# Fitting a nanobody to a winged helix-turn-helix domain

The helical site on this ArnR1-like winged helix-turn-helix domain-containing protein, from a Candidatus Bathyarchaeota archaeon, mixes aliphatic side chains with charged and polar ones. A nanobody must cover the former while leaving the latter either water or a polar partner. All structures here are computed, and the binding outcomes are predictions drawn from them rather than measurements.

Target: MTRRTRAEVILNILTLASNGVTKTRLMYHCNMNYMHFNRYLKELLEAELIQELKTNSAEGIIRKYKTTEKGMQLVEILRKAKEYINI

Starting nanobody: EVQLQASGGGLVQPGGSLRLSCAASGITKPPLPMSWYRQAPGKQREVVATIILKLLSLYQDSVEGRFTISRDMAKNTVYLQMNSLKPEDTAVYFCNAELAGRRLKEYWGQGTQVTVSS

This is the structural model for those sequences.
Amino acid sequence: MTRRTRAEVILNILTLASNGVTKTRLMYHCNMNYMHFNRYLKELLEAELIQELKTNSAEGIIRKYKTTEKGMQLVEILRKAKEYINI
Amino acid sequence: EVQLQASGGGLVQPGGSLRLSCAASGITKPPLPMSWYRQAPGKQREVVATIILKLLSLYQDSVEGRFTISRDMAKNTVYLQMNSLKPEDTAVYFCNAELAGRRLKEYWGQGTQVTVSS
């Protein structure tokens, strides 16, 4: 996997999660296997580019992921970089 | 006040190596991206490499495989290891950082001259 592919995956994840999304829906739209997606998700959580939102319900914990303000700023950086450097 | 201090430039023969350093001071959080730009005589300033936290490194096609960007998060320092240098790499090299906040704020360091000549 090239660095260009990695940057595009990160851009897609952060863009899709801008309004909050379940893990299953996010994985589906990113067209990634579970192991690769979880690796990216862990990295993005640790960098505080995405955040986990939990809601307790009678049926268990509902988990959504939402891009942080820092994450949206990264989205803008990556989109601008596409015009000047291969990502 | 945020300051970027770049160093490590010099004169080398083709095929040689240099390592540039850029230390950021006056910050409370690591910059989101740190980048190296260069400007050759008669050319526009262009991005050479960008590192985003420790998550992603991006390179201009002409330097990929020869240059490596890295950072020390604890020291807020970014490095550019430049190997297999060519005369075409001759330029003034500038470091750049963008800090997250209400708006991204961009900071530039002073340039450091790299000259690759026989």
């Amino acid at each position: 996997m090239t660095r260009r592919t990695r940057a595009e995956v990160i851009l897609n994840i952060l863009t899709l999660a801008s309004n909050g999304v379940t893990k299953t829906r996010l994985m589906y739209h990113c067209n990634m296997n579970y192991m690769h997606f979880n690796r990216y998700l862990k990295e993005l959580l640790e960098a505080e580019l995405i955040q986990e939102l939990k809601t307790n319900s009678a049926e268990g914990i509902i988990r959504k992921y939402k891009t942080t303000e820092k994450g949206m700023q990264l989205v803008e950086i990556l989109r601008k970089a596409k015009e000047y450097i291969n990502i | 006040e945020v300051q970027l201090q770049a160093s490590g430039g010099g004169l080398v023969q083709p095929g040689g190596s240099l390592r540039l350093s850029c230390a950021a001071s006056g910050i409370t959080k690591p910059p989101l991206p740190m980048s190296w730009y260069r400007q050759a005589p008669g050319k526009q300033r262009e991005v050479v490499a960008t590192i985003i936290l420790k998550l992603l490194s991006l390179y201009q096609d002409s330097v990929e495989g020869r240059f490596t960007i890295s950072r020390d998060m604890a020291k807020n320092t970014v490095y550019l290891q430049m190997n297999s240098l060519k005369p075409e790499d001759t330029a003034v090299y500038f470091c750049n950082a963008e800090l997250a906040g209400r708006r991204l704020k961009e900071y530039w360091g002073q340039g450091t001259q790299v000259t690759v000549s026989s």

Numbering runs sequentially along each chain. Every mutation is in the binder and is made on the incumbent, the best design so far.

## 1. Arg103Gln/Leu104Asn

In CDR3, Arg103 grazes target Gln73, while Leu104 rests against target Gln73 and Ile77. The modelled interface deteriorates, and the starting design stays. Neither replacement keeps a steady contact, and binder Gly101 loses its backbone hydrogen bond to target Gln73. Asparagine is probably a poor cover for isoleucine, though either mutation could contribute.

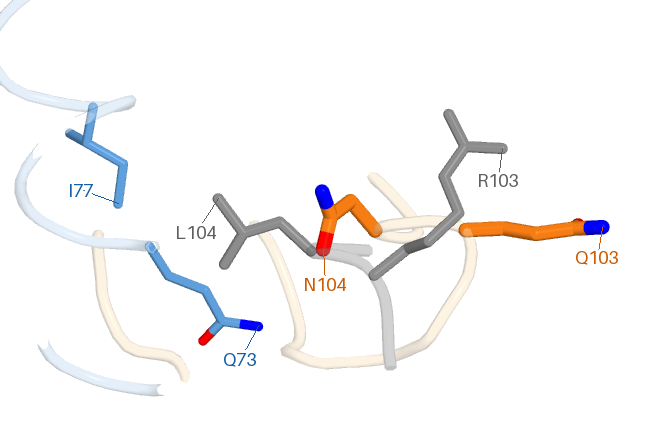
Leu104Asn and Arg103Gln beside target Gln73 and Ile77, with old side chains gray, new ones orange and target residues blue. In every panel, a dashed line is a polar contact in that particular model; the text goes by what most predictions agree on, which may be fewer bonds.

## 2. Gly101Tyr/Arg103Lys

Gly101 hydrogen-bonds through its backbone to target Gln73, which Arg103 brushes. The pair is predicted to be helpful and is carried forward. Tyr101 makes no lasting contact, Lys103 remains marginal, and the backbone bond passes to binder Ala100. The loop seems to adjust, but the contacts do not explain the gain.

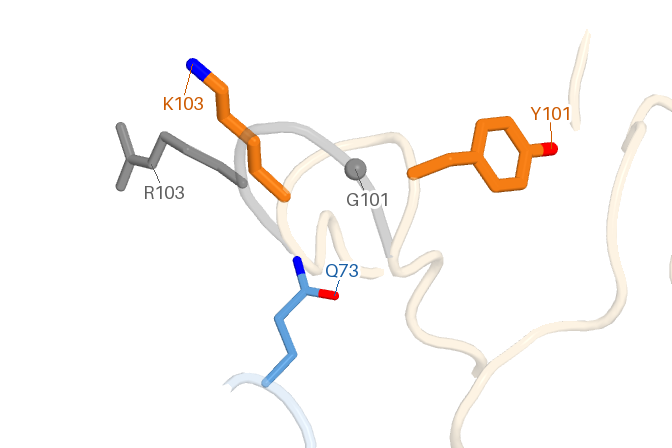
Gly101Tyr and Arg103Lys near target Gln73.

## 3. Leu58Asp/Tyr59Phe

In CDR2, Leu58 lightly meets target Ala7, Leu78, Ala81 and Ile87, and Tyr59 skims target Ile85. The variant is predicted to bind far more weakly and is dropped. No reliable pose emerges. One plausible cost is stripping water from a carboxylate among nonpolar neighbours, although the lost tyrosine hydroxyl is not tested separately.

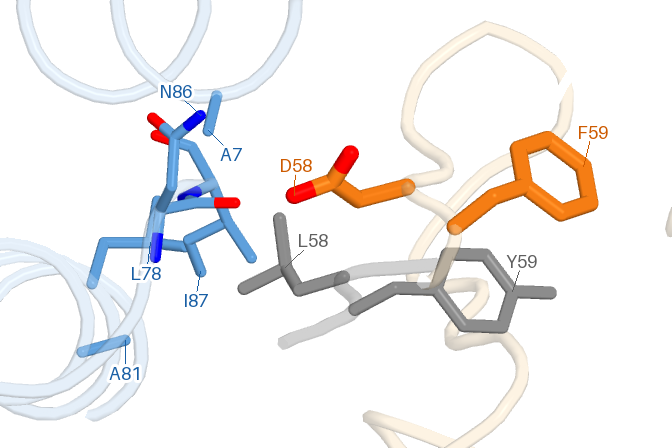
Leu58Asp and Tyr59Phe with target Ala7, Leu78, Ala81, Asn86 and Ile87.

## 4. Ser57Thr/Glu98Arg

Ser57 in CDR2 has no steady partner, and Glu98 in CDR3 just reaches target Ile77. The modelled interface improves, giving a new incumbent. Thr57 and Arg98 engage no more than their predecessors, while binder Leu55 gains packing against target Leu44. Any benefit from the added methyl group or the reversed charge appears indirect.

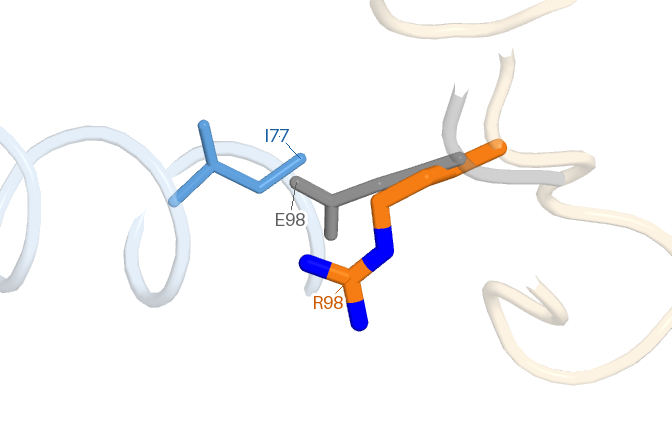
Glu98Arg beside target Ile77.

## 5. Leu32Ile/Leu58Ile

Leu32 in CDR1 lies against target Lys70, Gln73, Leu74 and Ile77, and Leu58 now leans on target Ile87. These mutations are predicted to be very harmful, so the incumbent stands. The variant cannot be placed with confidence. Isoleucine keeps the hydrophobicity but branches nearer the backbone, suggesting that shape matters at one or both positions.

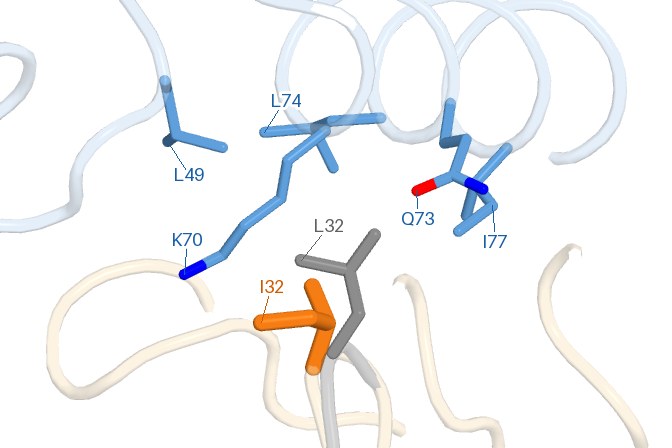
Leu32Ile, overlaid on the earlier pose, with target Leu49, Lys70, Gln73, Leu74 and Ile77.

## 6. Leu56Arg/Leu104Arg

Leu56 in CDR2 nestles among target Arg6, Ala7, Ile10 and Leu78, while Leu104 covers target Gln73 and Ile77. Much weaker binding is predicted, and both mutations are discarded. With no dependable pose, the reason is conjecture: each puts a charge onto nonpolar surface, and Arg56 may also repel target Arg6.

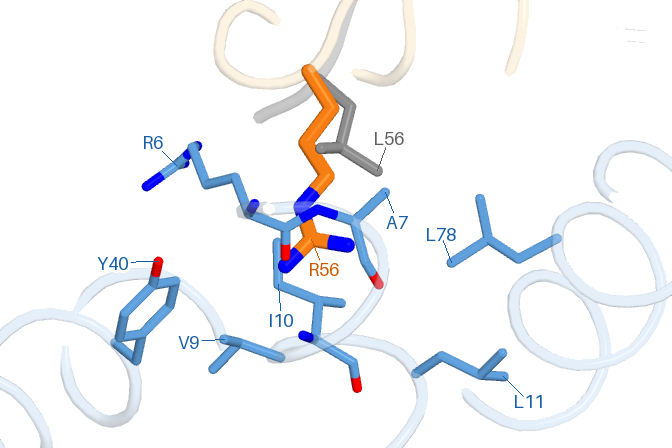
Leu56Arg, overlaid on the earlier pose, with target residues including Arg6, Ala7, Ile10 and Leu78.

## 7. Pro33Ala/Tyr101Gly

Pro33 in CDR1 sits against target Ile77, whereas Tyr101 has no stable contact. This design is predicted to bind more tightly and becomes the incumbent. The restored Gly101 takes back the bond to target Gln73 from binder Ala100. Ala33 only grazes target Ili77's side of the site, and binder Arg98 now packs against that residue. Greater backbone freedom may help the loops settle.

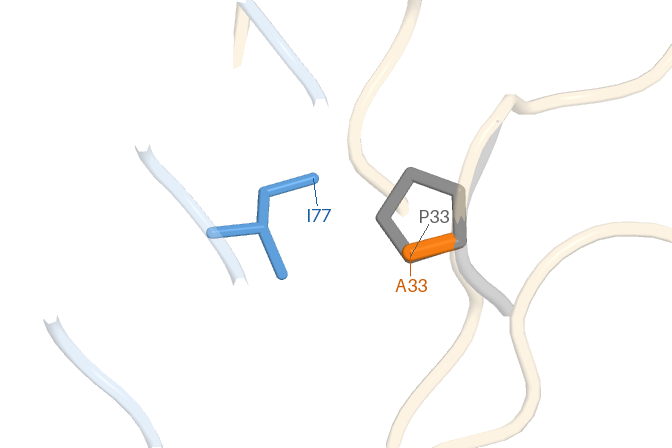
Pro33Ala next to target Ile77.

## 8. Leu55Gln/Gly101Gln

Leu55 in CDR2 contacts target Glu43 and makes a backbone hydrogen bond to target Arg6; Gly101 bonds to target Gln73. The modelled interface deteriorates sharply, and the incumbent remains. Gln101 preserves its backbone bond, but Gln55 disengages and binder Leu56 loses target Ile10 and Leu78. The pattern suggests that a polar residue at 55 unseats this stretch of CDR2.

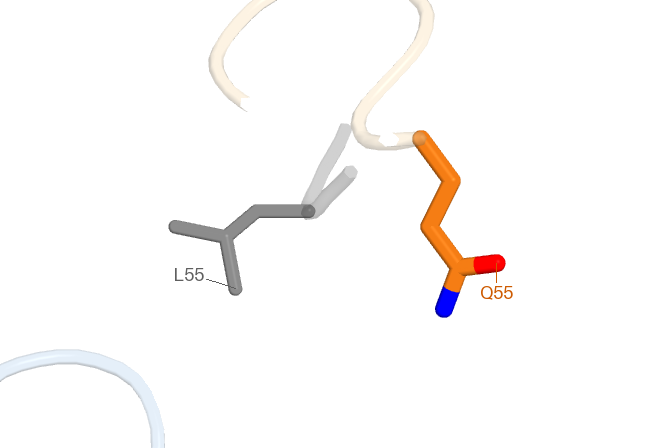
Leu55Gln, with the old binder overlaid on the new pose and no target residue near enough to draw.

## 9. Leu55Phe/Tyr59Ile

Leu55 engages target Arg6 and Glu43, while Tyr59 brushes target Ile85 and Asn86. The combination is predicted to be harmful and is set aside. Phe55 retains the backbone bond and reaches target Ile10 and Leu49, but binder Leu53 loses target Leu49, and binder Leu56 loses target Leu78. The ring may win its contacts at its neighbours' expense.

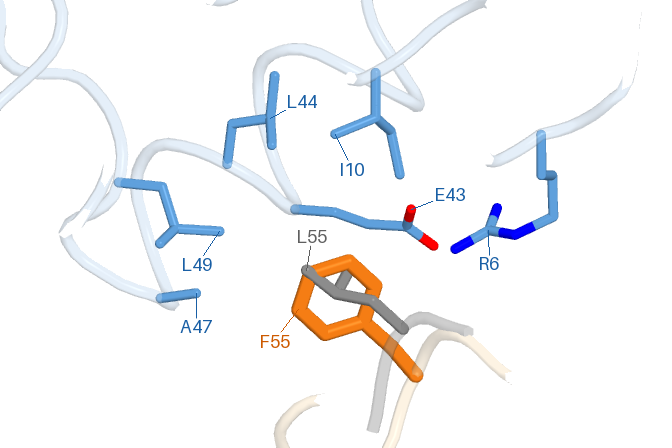
Leu55Phe among target Arg6, Ile10, Glu43, Leu44, Ala47 and Leu49.

## 10. Leu55Gln/Arg102Tyr

Leu55 again starts against target Arg6 and Glu43, and Arg102 in CDR3 skims target Glu69 and Gln73. Predicted binding is far weaker, so neither mutation is kept. Tyr102 stays peripheral, Gln55 lets go, and binder Leu56 again loses target Ile10 and Leu78. The same damage with a different companion mutation strengthens the suspicion against glutamine at 55.

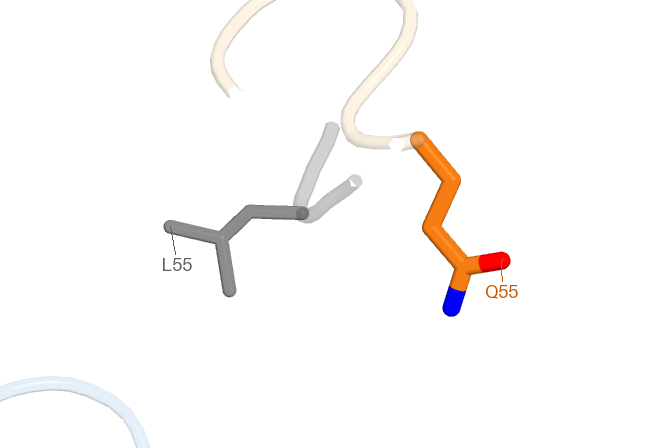
Leu55Gln, with the old binder superimposed on the new pose and no target residue within drawing range.

## 11. Leu55Phe/Tyr59Leu

Leu55 meets target Arg6 and Glu43, and Tyr59 lies at the edge of target Ile85 and Asn86. The modelled interface deteriorates, leaving the incumbent in place. Phe55 reaches target Ile10 and Leu49, this time without the backbone bond. Binder Leu53, Leu56 and Leu58 all lose some packing, consistent with a bulky ring displacing the loop.

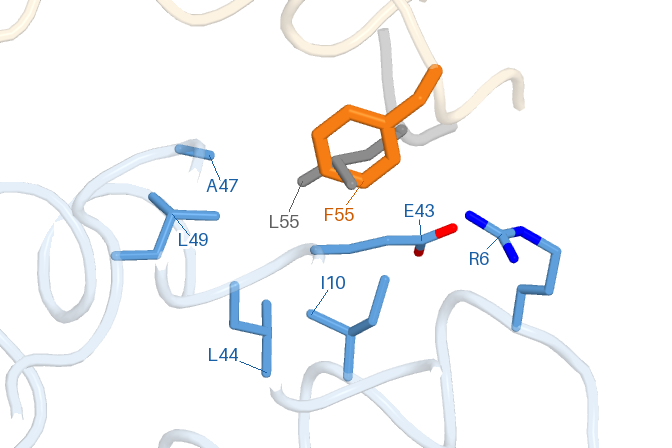
Leu55Phe with target Arg6, Ile10, Glu43, Leu44, Ala47 and Leu49.

## 12. Leu32Gly/Tyr59His

Leu32 spans target Lys70, Gln73, Leu74 and Ile77, while Tyr59 grazes target Ile85 and Asn86. The pair is predicted to be strongly harmful and is rejected. Gly32 holds no steady contact, and His59 remains marginal. Removing the leucine probably leaves a gap along the helix that new packing by binder Ala33 and Ile52 cannot offset.

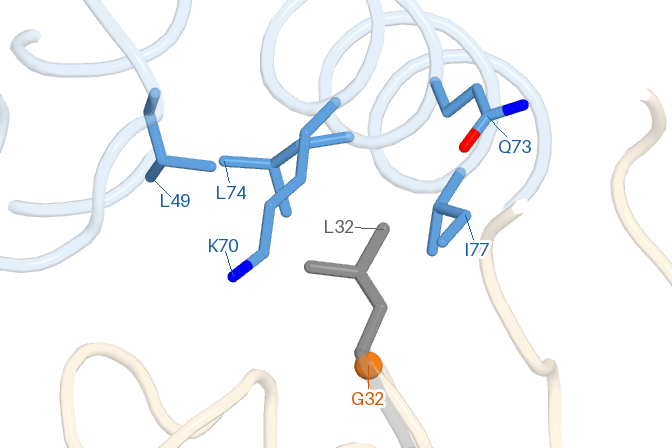
Leu32Gly facing target Leu49, Lys70, Gln73, Leu74 and Ile77.

## 13. Leu56Trp/Arg102Lys

Leu56 fits among target Arg6, Ala7, Ile10 and Leu78; Arg102 lightly meets target Glu69 and Gln73. The variant is predicted to bind much more weakly and is not retained. Trp56 keeps target Arg6 and Ile10 but trades the other partners for target Leu49, and binder Leu55 loses its hydrogen bond and packing. Lys102 changes little, so an oversized indole is the likelier cause.

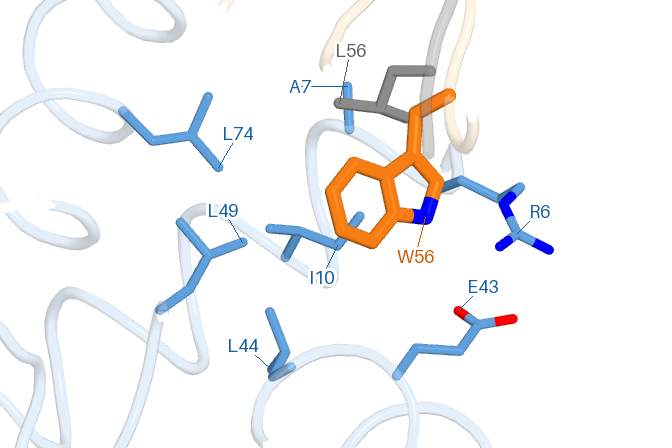
Leu56Trp amid target residues including Arg6, Ala7, Ile10 and Leu49.

## 14. Leu55Tyr/Leu104Val

Leu55 contacts target Arg6 and Glu43, and Leu104 lies across target Gln73 and Ile77. The modelled interface deteriorates greatly, and the incumbent holds. Tyr55 hydrogen-bonds to both former partners, yet the shorter Val104 misses target Ile77, and binder Leu32 and Leu56 lose target Leu74 and Leu78, respectively. The polar contacts apparently cannot repay the lost hydrophobic packing.

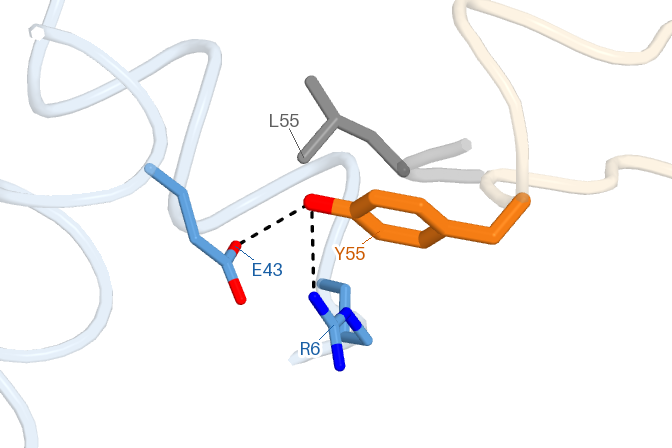
Leu55Tyr beside target Arg6 and Glu43, with the old binder overlaid on the new pose.

## 15. Leu58Gly/Ala100Asn

Leu58 rests on target Ile85 and Ile87, and Ala100 in CDR3 brushes target Lys70 and Gln73. Tighter binding is predicted, and both mutations enter the incumbent. Gly58 keeps only faint contacts, while Asn100 settles against target Lys70. Binder Ala33 and Ile52 gain packing against target Ile77, and Ile52 also reaches target Leu78. Less bulk at 58 may allow closer seating, though Asn100 could equally contribute.

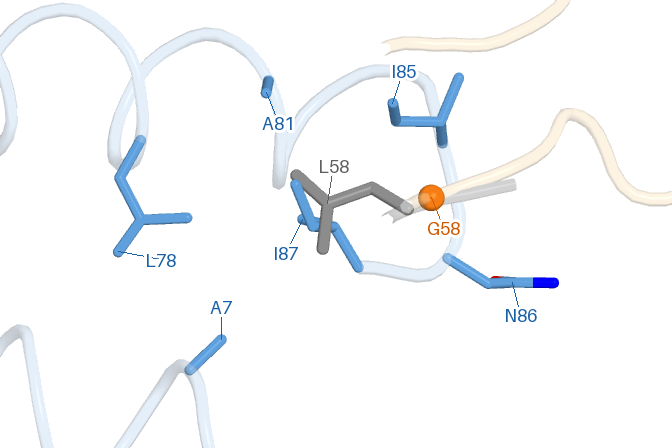
Leu58Gly near target Ala7, Leu78, Ala81, Ile85, Asn86 and Ile87.

## 16. Thr50Gly/Leu56Gly

In CDR2, Thr50 skims target Ile85, while Leu56 contacts target Arg6, Ala7, Ile10, Leu78 and Ile87. The mutations are predicted to be very harmful and are discarded. Gly56 only grazes target Arg6 and Ala7, and the pose shifts. Binder Leu32 leaves target Lys70, Gln73 and Ile77 for Leu49, while binder Lys29 forms a salt bridge with target Glu48 but approaches the like charge of target Lys70. The loss of Leu56 probably removes an anchor.

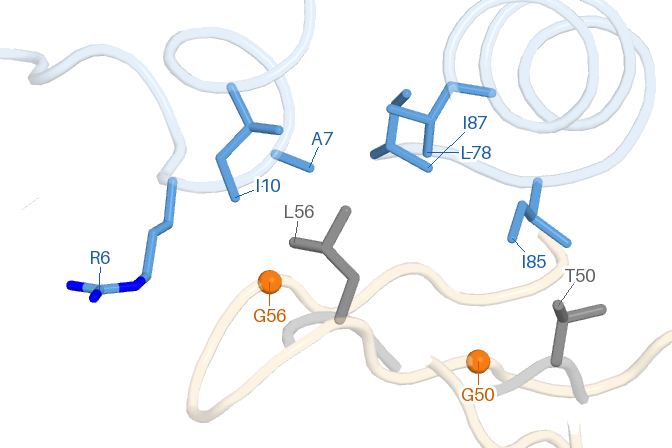
Leu56Gly and Thr50Gly with target Arg6, Ala7, Ile10, Leu78, Ile85 and Ile87.

## What the predictions favor

The best design comes from trial 15 and is predicted to bind far more tightly than the start, with a confidently modelled interface. It carries Pro33Ala/Ser57Thr/Leu58Gly/Glu98Arg/Ala100Asn/Arg103Lys.

Final nanobody: EVQLQASGGGLVQPGGSLRLSCAASGITKPPLAMSWYRQAPGKQREVVATIILKLLTGYQDSVEGRFTISRDMAKNTVYLQMNSLKPEDTAVYFCNARLNGRKLKEYWGQGTQVTVSS

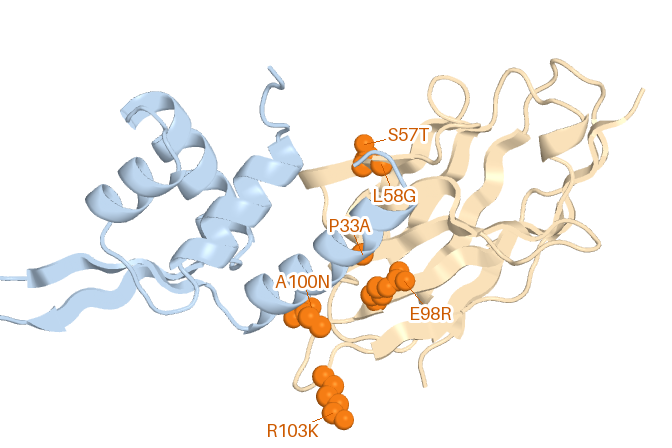
The final complex, with the target pale blue, the binder pale orange and side chains that differ from the start as orange spheres.

The predictions favor a closely fitted aliphatic core. Binder Leu32 and Leu104 cover the target helix around Gln73 and Ile77, supported by binder Ala33, Ile52 and Arg98. Binder Leu56 fills the space by target Ala7, Ile10 and Leu78, while binder Leu55 presents its backbone to target Arg6. Polar contacts complete the modelled interface: a CDR3 backbone bond to target Gln73, and bonds from binder Tyr59, Asp61 and Glu64 to target Asn86.

Because the mutations come in pairs, individual preferences remain inferences. The models favor keeping leucine at binder positions 32, 55, 56 and 104 and tuning their surroundings, where small residues at 33 and 58 are accommodated. They disfavor charged or polar replacements in the core, aromatic bulk at 55 or 56, shortened anchors, and probably a carboxylate at 58.